# A nanobody against a bacterial cyclase domain

The target is a bacterial adenylate/guanylate cyclase domain-containing protein. All structures and binding effects here are model predictions, and experiments might show otherwise.

Target sequence: MESRYQLCQRYLSPAVIERLPEDPHELKLGGQRQEITSLFADIRGFGDFSQQHDPETLVEVLNQYLAVGAEAVLAEEGTLDKFMGDAVVAFFNAPLPQADHVLRAVRAALKIREGVALLHERLPPAHRLAYGVGISIGDAVVGNVGTAKQMDYTAIGPSVNLARRLQEAAGPGQILLAQEAYQRVRERVEARPLPPMKVKGFSEPITVYELLGLR

Starting nanobody: AVQLQASGGGFVQPGGSLRLSCAASGFTYGLAAMGWFRQAPGKEREFVSAIFWILGTAYYADSVKGRFTISRDNSKNTVYLQMNSLRAEDTATYYCAALNVVLNIFSENYDYWGQGTQVTVSS

Backbone model:
């Protein structure tokens, strides 16, 4: 079994780390249902990029983009769920409650776009990639999931899946909001509606907004 | 290998100011974050401040918040700690540290460490 030091290395968020037991053997599985805002960010075109470069270059470039994603989320006090290859998965309003969790996710997405622009100033043109981002709000089961040897503090639910679907539809530099997320921040953001979008798991096309910036 | 060189320590009276510098070398594109830790004689090493490299997001221990400011200069691969309104309890060896991959920036789990620079606050 891992030491607390080694256990802390697996979790990315300060709020989650503060909740870890002193004895790693006391770590428990399970979660609670609560409303969260989910954010998925994925590097567009990374598959093609990975075919054109050696593994050492891939890791170095990937780490730079993941660092941008992580910084943006943590700057808004979000919870980093995990890295999934070239994707950043995060949520807000858990484990610590945040009344403004949708706005925090919006600001994190905008910080990702800003951070990528800054990173590009330091990278050769061949290494300049961009994130597509999806944001959704809804109930989810949040907690530790996995086995005793490998656990993540994560969220599971339909709204989490919707954020992922929106991210998959987002182009380079594009940030997409589910309708309910947009409604929570409409007075604070500049956004435009997109044509209704067919999303797996929904019988009717849904309304999606493209985030342009803050008011 | 990444190497960190801390400097700027010294002797100062209470209420005074010092500016620490930490120059980093030996990396290809940049680090994820850099931080400052301190250790007084007979005490555990403790977190002081950290800064993310790309956007410059900064964090501070409660004991130094409002008095210390961390900043970085990406063109010089250098992080700075401006220490104002210094107190006797700020006396310690100050260590800079760097994190290659974003993990827990508040713990001592940094990948690389400098040798440290002494700060002494005494009337």
């Amino acid at each position: 079994m891992e030491s607390r030091y080694q256990l802390c290395q697996r979790y990315l968020s300060p709020a989650v780390i503060e909740r870890l037991p002193e004895d790693p053997h006391e770590l428990k599985l399970g979660g609670q249902r609560q409303e969260i805002t989910s954010l998925f960010a994925d590097i567009r075109g990374f598959g093609d990029f990975s075919q054109q470069h050696d593994p050492e270059t891939l890791v170095e470039v990937l780490n730079q983009y993941l660092a941008v994603g992580a910084e943006a989320v943590l700057a808004e006090e979000g919870t980093l769920d995990k890295f999934m290859g070239d994707a950043v998965v995060a949520f807000f309003n858990a484990p610590l409650p945040q009344a403004d969790h949708v706005l925090r996710a919006v600001r994190a997405a905008l910080k990702i776009r800003e951070g990528v622009a800054l990173l590009h100033e330091r990278l050769p043109p061949a290494h300049r990639l961009a994130y597509g981002v999806g944001i959704s709000i809804g109930d989810a089961v949040v907690g530790n999931v996995g086995t005793a040897k490998q656990m993540d503090y994560t969220a599971i639910g339909p709204s989490v899946n919707l954020a992922r679907r929106l991210q998959e539809a987002a182009g380079p530099g594009q940030i997409l909001l589910a309708q309910e997320a947009y409604q929570r921040v409409r007075e604070r953001v500049e956004a435009r509606p997109l044509p209704p979008m067919k999303v797996k798991g929904f019988s009717e096309p849904i309304t999606v907004y493209e985030l342009l910036g803050l008011r | 290998a990444v190497q960190l060189q801390a400097s700027g320590g010294g002797f100062v009276q209470p209420g005074g100011s010092l500016r620490l510098s930490c120059a980093a070398s030996g990396f290809t594109y940049g680090l994820a974050a850099m931080g400052w830790f301190r250790q007084a004689p007979g005490k555990e090493r403790e977190f002081v401040s950290a800064i993310f490299w790309i956007l410059g997001t900064a964090y501070y221990a409660d004991s130094v918040k409002g008095r210390f400011t961390i900043s970085r200069d990406n063109s010089k691969n250098t992080v700075y700690l401006q220490m104002n309104s210094l107190r006797a309890e700020d006396t310690a060896t100050y260590y800079c540290a760097a994190l290659n991959v974003v993990l827990n920036i508040f713990s001592e789990n940094y990948d690389y460490w400098g040798q440290g620079t002494q700060v002494t606050v005494s009337s």

Numbering runs sequentially along each chain, not by an antibody scheme. The nanobody lies across a largely helical surface. Its CDR2 surrounds target E71, with backbone hydrogen bonds from I54 through T57, while L55 rests against target K111, E114 and G115. In CDR1, Y29 meets target E60, Q64 and L123. CDR3 reaches target N63, A67 and P14. Each step modifies the incumbent, the best design so far.

## Step 1: F52R

The F52R substitution compromises predicted affinity. Phenylalanine lies against target E71 and L74, whereas arginine keeps only E71. A positive charge beside the glutamate apparently cannot replace the ring's packing.

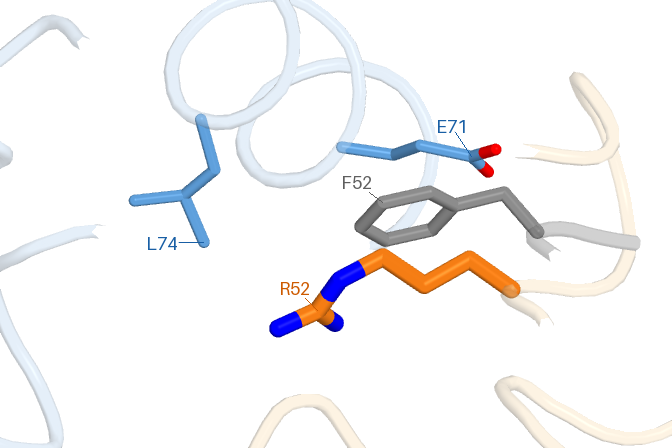
F52R beside target E71 and L74, with the old side chain gray, the new one orange and target residues blue. Dashes in these pictures mark polar contacts in a single prediction; the text goes by what most predictions agree on, which may be fewer bonds.

## Step 2: L55K

One would expect L55K to bind far more weakly than the incumbent. Leucine fits among target E71, K111, E114 and G115, but the lysine variant cannot be placed reliably. Burying a charge here is plausibly costly, despite the nearby glutamates.

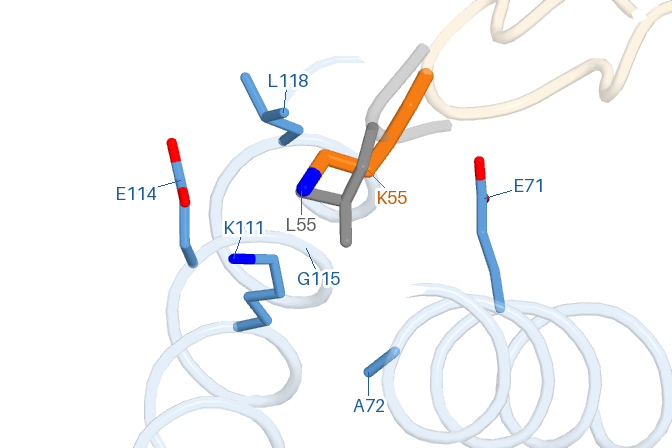
L55K among target E71, K111, E114 and G115.

## Step 3: Y59D

Variant Y59D shows a computed loss in affinity. Tyrosine hydrogen-bonds to the backbone of target L74, while the shorter aspartate only grazes target S13, P14 and A15. The nanobody shifts, and its Y29 loses a hydrogen bond to target H127.

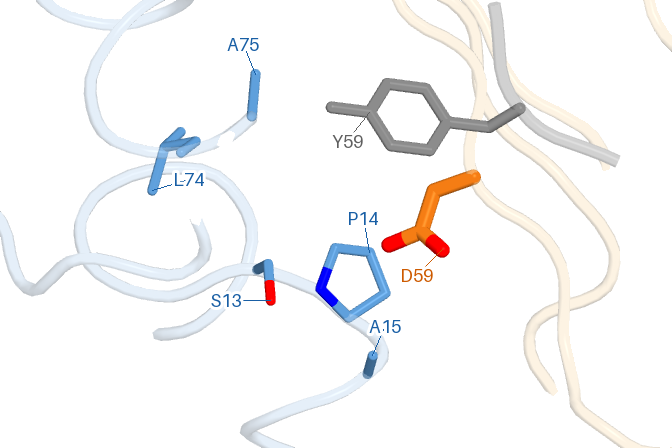
Y59D with target S13, P14, A15 and L74.

## Step 4: A32I

Predicted binding under A32I is improved. Alanine scarcely reaches target A67, whereas isoleucine settles against both N63 and A67. Filling this space seems to outweigh contacts lost at target H127 and A70. This variant replaces the start as incumbent.

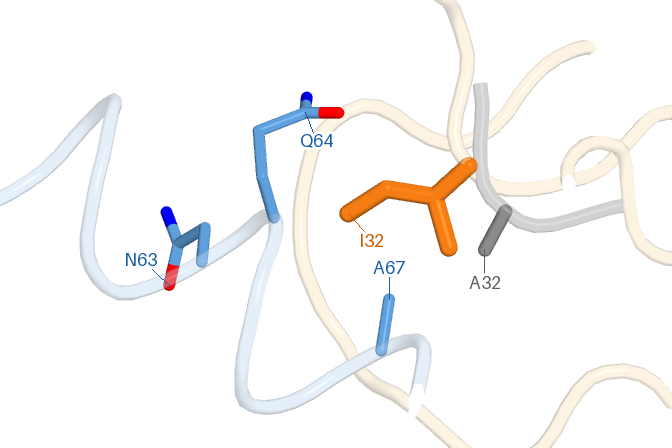
A32I beside target N63, Q64 and A67.

## Step 5: F52H/L55Y

The F52H/L55Y pair lowers modelled affinity. Histidine gives up target L74. Tyrosine adds hydrogen bonds to the backbone of target V68 and K111, but binder residues 55 to 57 lose their backbone bonds to target E71. That disruption may explain the loss, though neither substitution can be blamed alone.

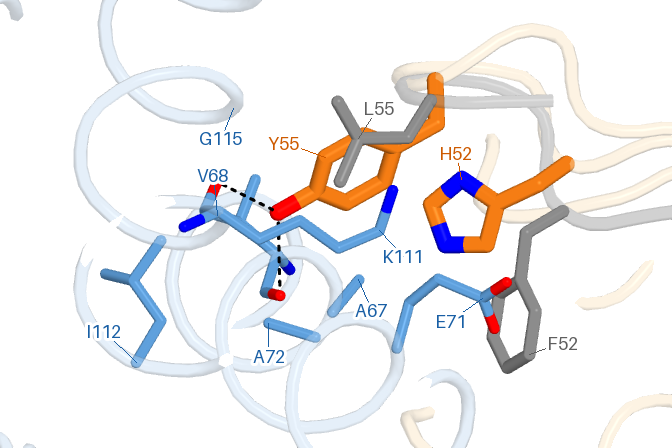
F52H/L55Y with target V68, E71, K111 and G115.

## Step 6: F52W/D111N

One would expect F52W/D111N to bind more tightly than the incumbent. The larger ring keeps target E71 and exchanges L74 for A67. Binder residue 111 has no stable target contact as aspartate or asparagine. Their contributions cannot be separated here, and both substitutions are carried forward.

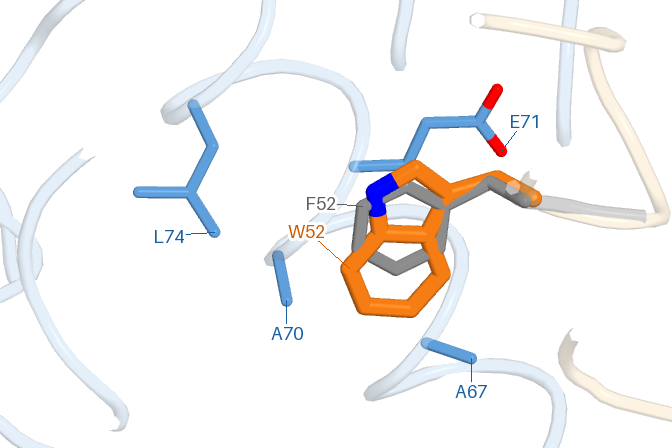
F52W beside target A67, A70, E71 and L74.

## Step 7: F106R

Variant F106R shows essentially no change in predicted affinity. Either side chain rests on target P14, suggesting that arginine's hydrocarbon stem can stand in for the ring. The incumbent stays.

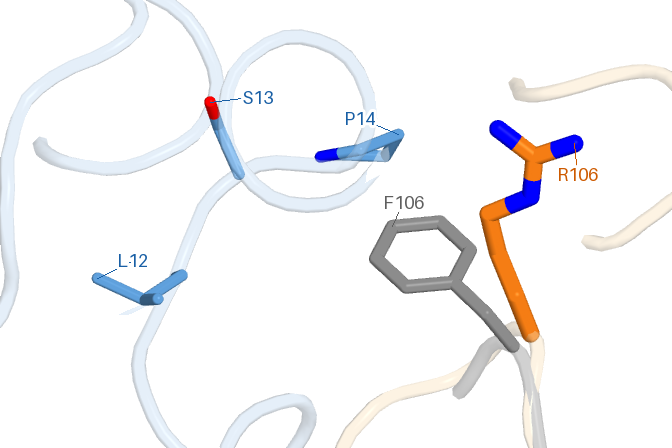
F106R beside target L12, S13 and P14.

## Step 8: W53E

Modelled binding under W53E is preserved. Tryptophan and glutamate both merely brush target R122, so the opposite charges form no evident salt bridge. The substitution is not kept.

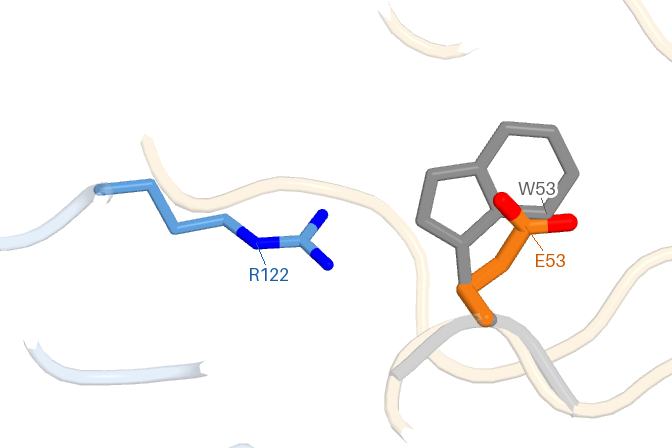
W53E near target R122.

## Step 9: L55N

The L55N substitution severely compromises predicted affinity. Asparagine loses leucine's packing and only skims target E71 and L118. The backbone bonds from binder residues 55 to 57 to target E71 also disappear, suggesting that leucine's nonpolar bulk holds the loop in position to make them.

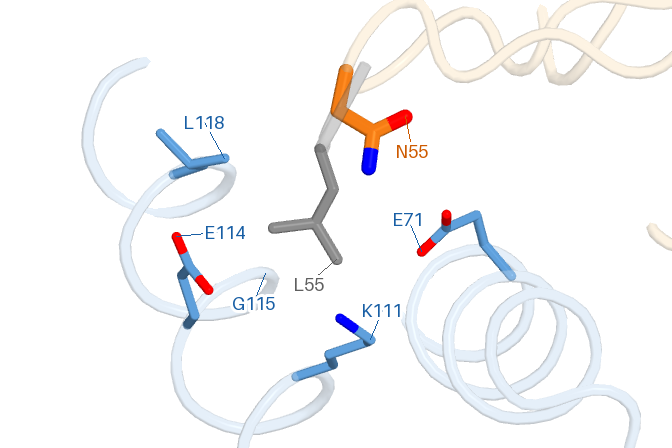
L55N among target E71, K111, E114, G115 and L118.

## Step 10: N109S

One would expect N109S to bind about as tightly as the incumbent. Neither asparagine nor serine makes lasting contact with the target, which fits the indifference. The incumbent retains asparagine.

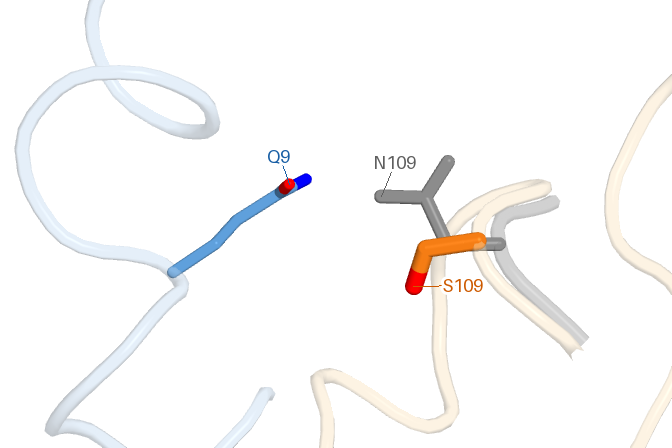
N109S with target Q9.

## Step 11: L31D/L55Y

Variant L31D/L55Y shows a large loss in computed affinity. Aspartate drops leucine's faint contact with target R122. Tyrosine again bonds to the backbone of target V68 and K111, while losing the backbone bond to E71 and the packing on E114. Both tyrosine variants fare poorly, which casts suspicion on L55Y without isolating it.

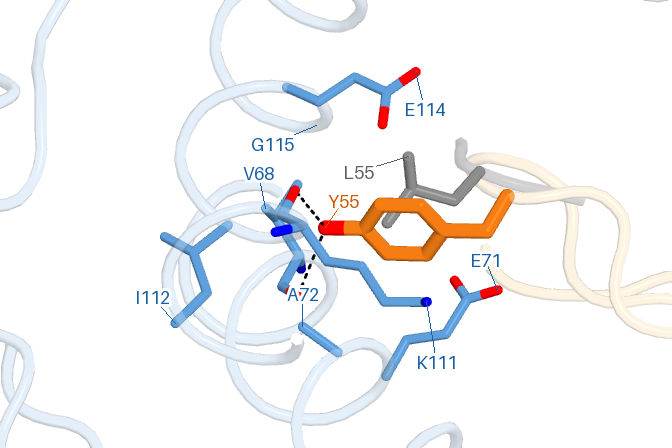
L55Y among target V68, E71, K111, E114 and G115.

## Step 12: W53T/E108N

Predicted binding under W53T/E108N is maintained. Threonine, like tryptophan, only grazes target R122, and binder residue 108 has no steady partner in either form. Both positions appear peripheral, and neither substitution is kept.

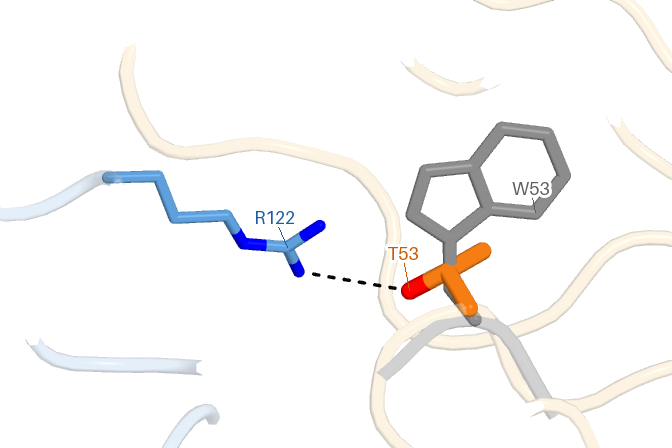
W53T near target R122.

## Step 13: G30N/S107D

The G30N/S107D pair spares modelled affinity. Glycine lightly touches target Q64 and R122, whereas asparagine lies against E60 and hydrogen-bonds to it. Binder residue 107 remains without stable contact. The new bond may only repay the cost of displacing water, and the incumbent stands.

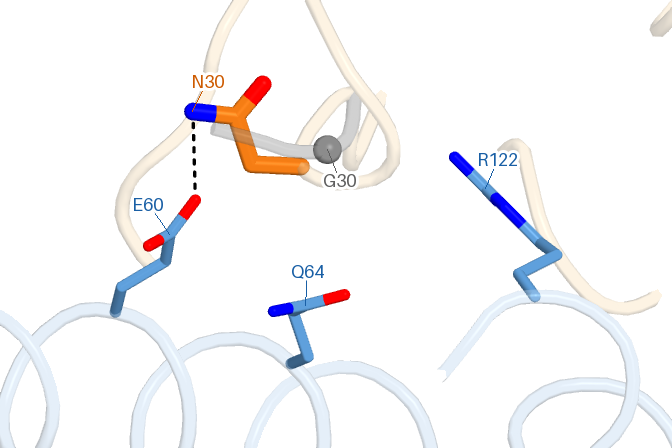
G30N with target E60, Q64 and R122.

## Step 14: Y29W/V101A

One would expect Y29W/V101A to bind about as well as the incumbent. Either ring at binder position 29 rests on target E60. Valine hardly engages target N63 in this incumbent, so alanine probably sacrifices little. The pair is not carried forward.

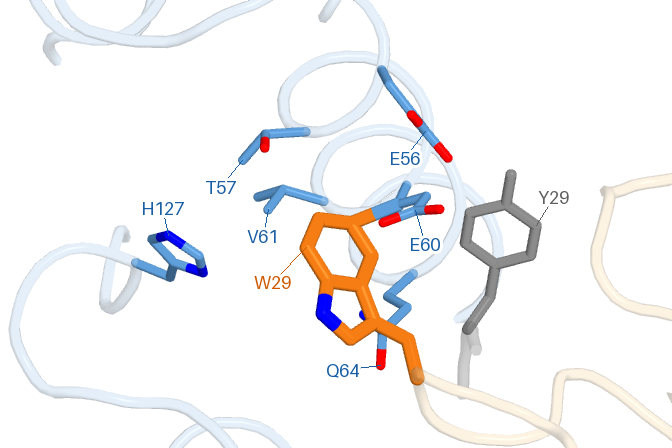
Y29W among target E60, V61, Q64 and H127.

## Step 15: L31P

Variant L31P shows a predicted gain in affinity. Leucine brushes target R122 and proline brushes Q64 and R122, so direct contact explains little. Nearby, however, binder Y29 gains packing on target V61 and Q64 and a backbone hydrogen bond to R122. Proline restricts backbone rotation and may hold CDR1 in a suitable shape. This variant becomes the incumbent.

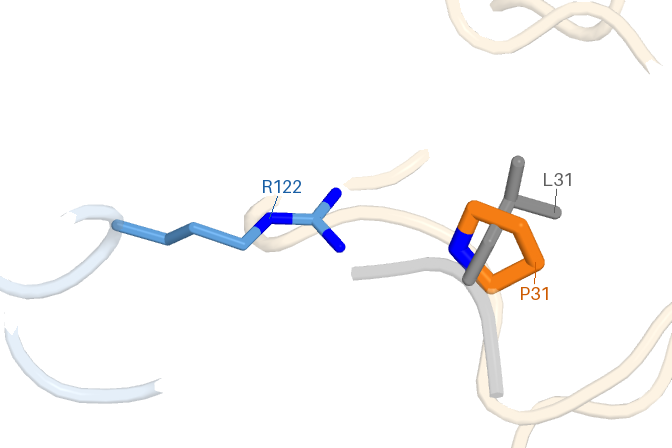
L31P near target R122.

## Step 16: V101K

Computed binding under V101K is preserved. Valine now lies against target N63, and lysine does likewise, suggesting a contact with little preference for shape or charge. The incumbent keeps valine.

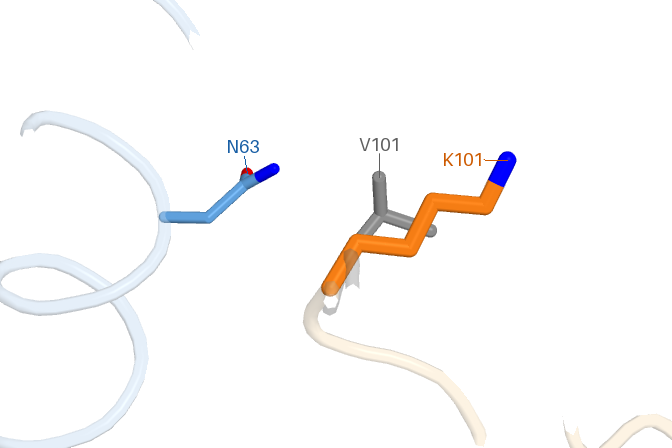
V101K beside target N63.

## Step 17: W52F

The W52F reversion leaves predicted affinity about the same. Phenylalanine keeps target E71 and trades A67 back for L74, so the two rings seem interchangeable here. This raises the possibility that D111N contributes to the gain in step 6, though the background now includes L31P. Tryptophan stays.

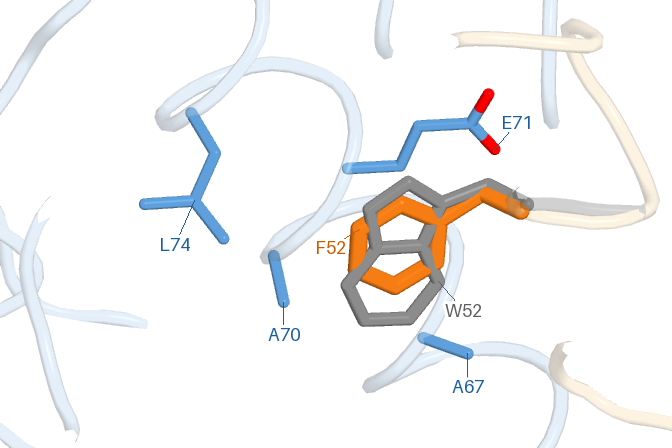
W52F beside target A67, A70, E71 and L74.

## The resulting design: L31P/A32I/F52W/D111N

The best design overall carries L31P/A32I/F52W/D111N and is predicted to bind far better than the start, with a confidently modelled interface.

Final sequence: AVQLQASGGGFVQPGGSLRLSCAASGFTYGPIAMGWFRQAPGKEREFVSAIWWILGTAYYADSVKGRFTISRDNSKNTVYLQMNSLRAEDTATYYCAALNVVLNIFSENYNYWGQGTQVTVSS

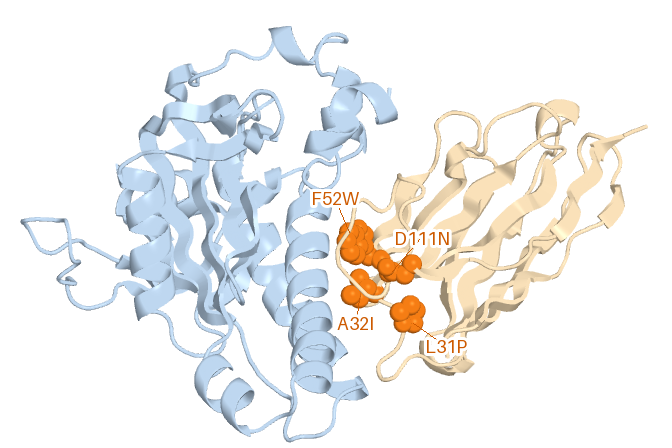
The whole final complex, with the target pale blue, the binder pale orange and side chains that differ from the start as orange spheres.

## What this target wants from a binder

The predictions favor a CDR2 that hydrogen-bonds to target E71 through the backbone of residues 55 to 57, with aliphatic side chains at binder positions 54 and 55 against the helical surface around target G115. They prefer phenylalanine or tryptophan at binder position 52, and tyrosine over aspartate at 59.

In CDR1, they favor proline at 31 and isoleucine at 32, the latter reaching target N63 and A67, while an aromatic residue at binder position 29 covers target E60. Binder positions 30, 53, 101 and 106 to 109 tolerate the substitutions tried, without predicted benefit.

The changes to avoid are lysine, asparagine and probably tyrosine at binder position 55, arginine at 52 and aspartate at 59. Although this surface carries several charges, the predictions favor close nonpolar packing and an intact backbone grip on target E71 over added opposite charges.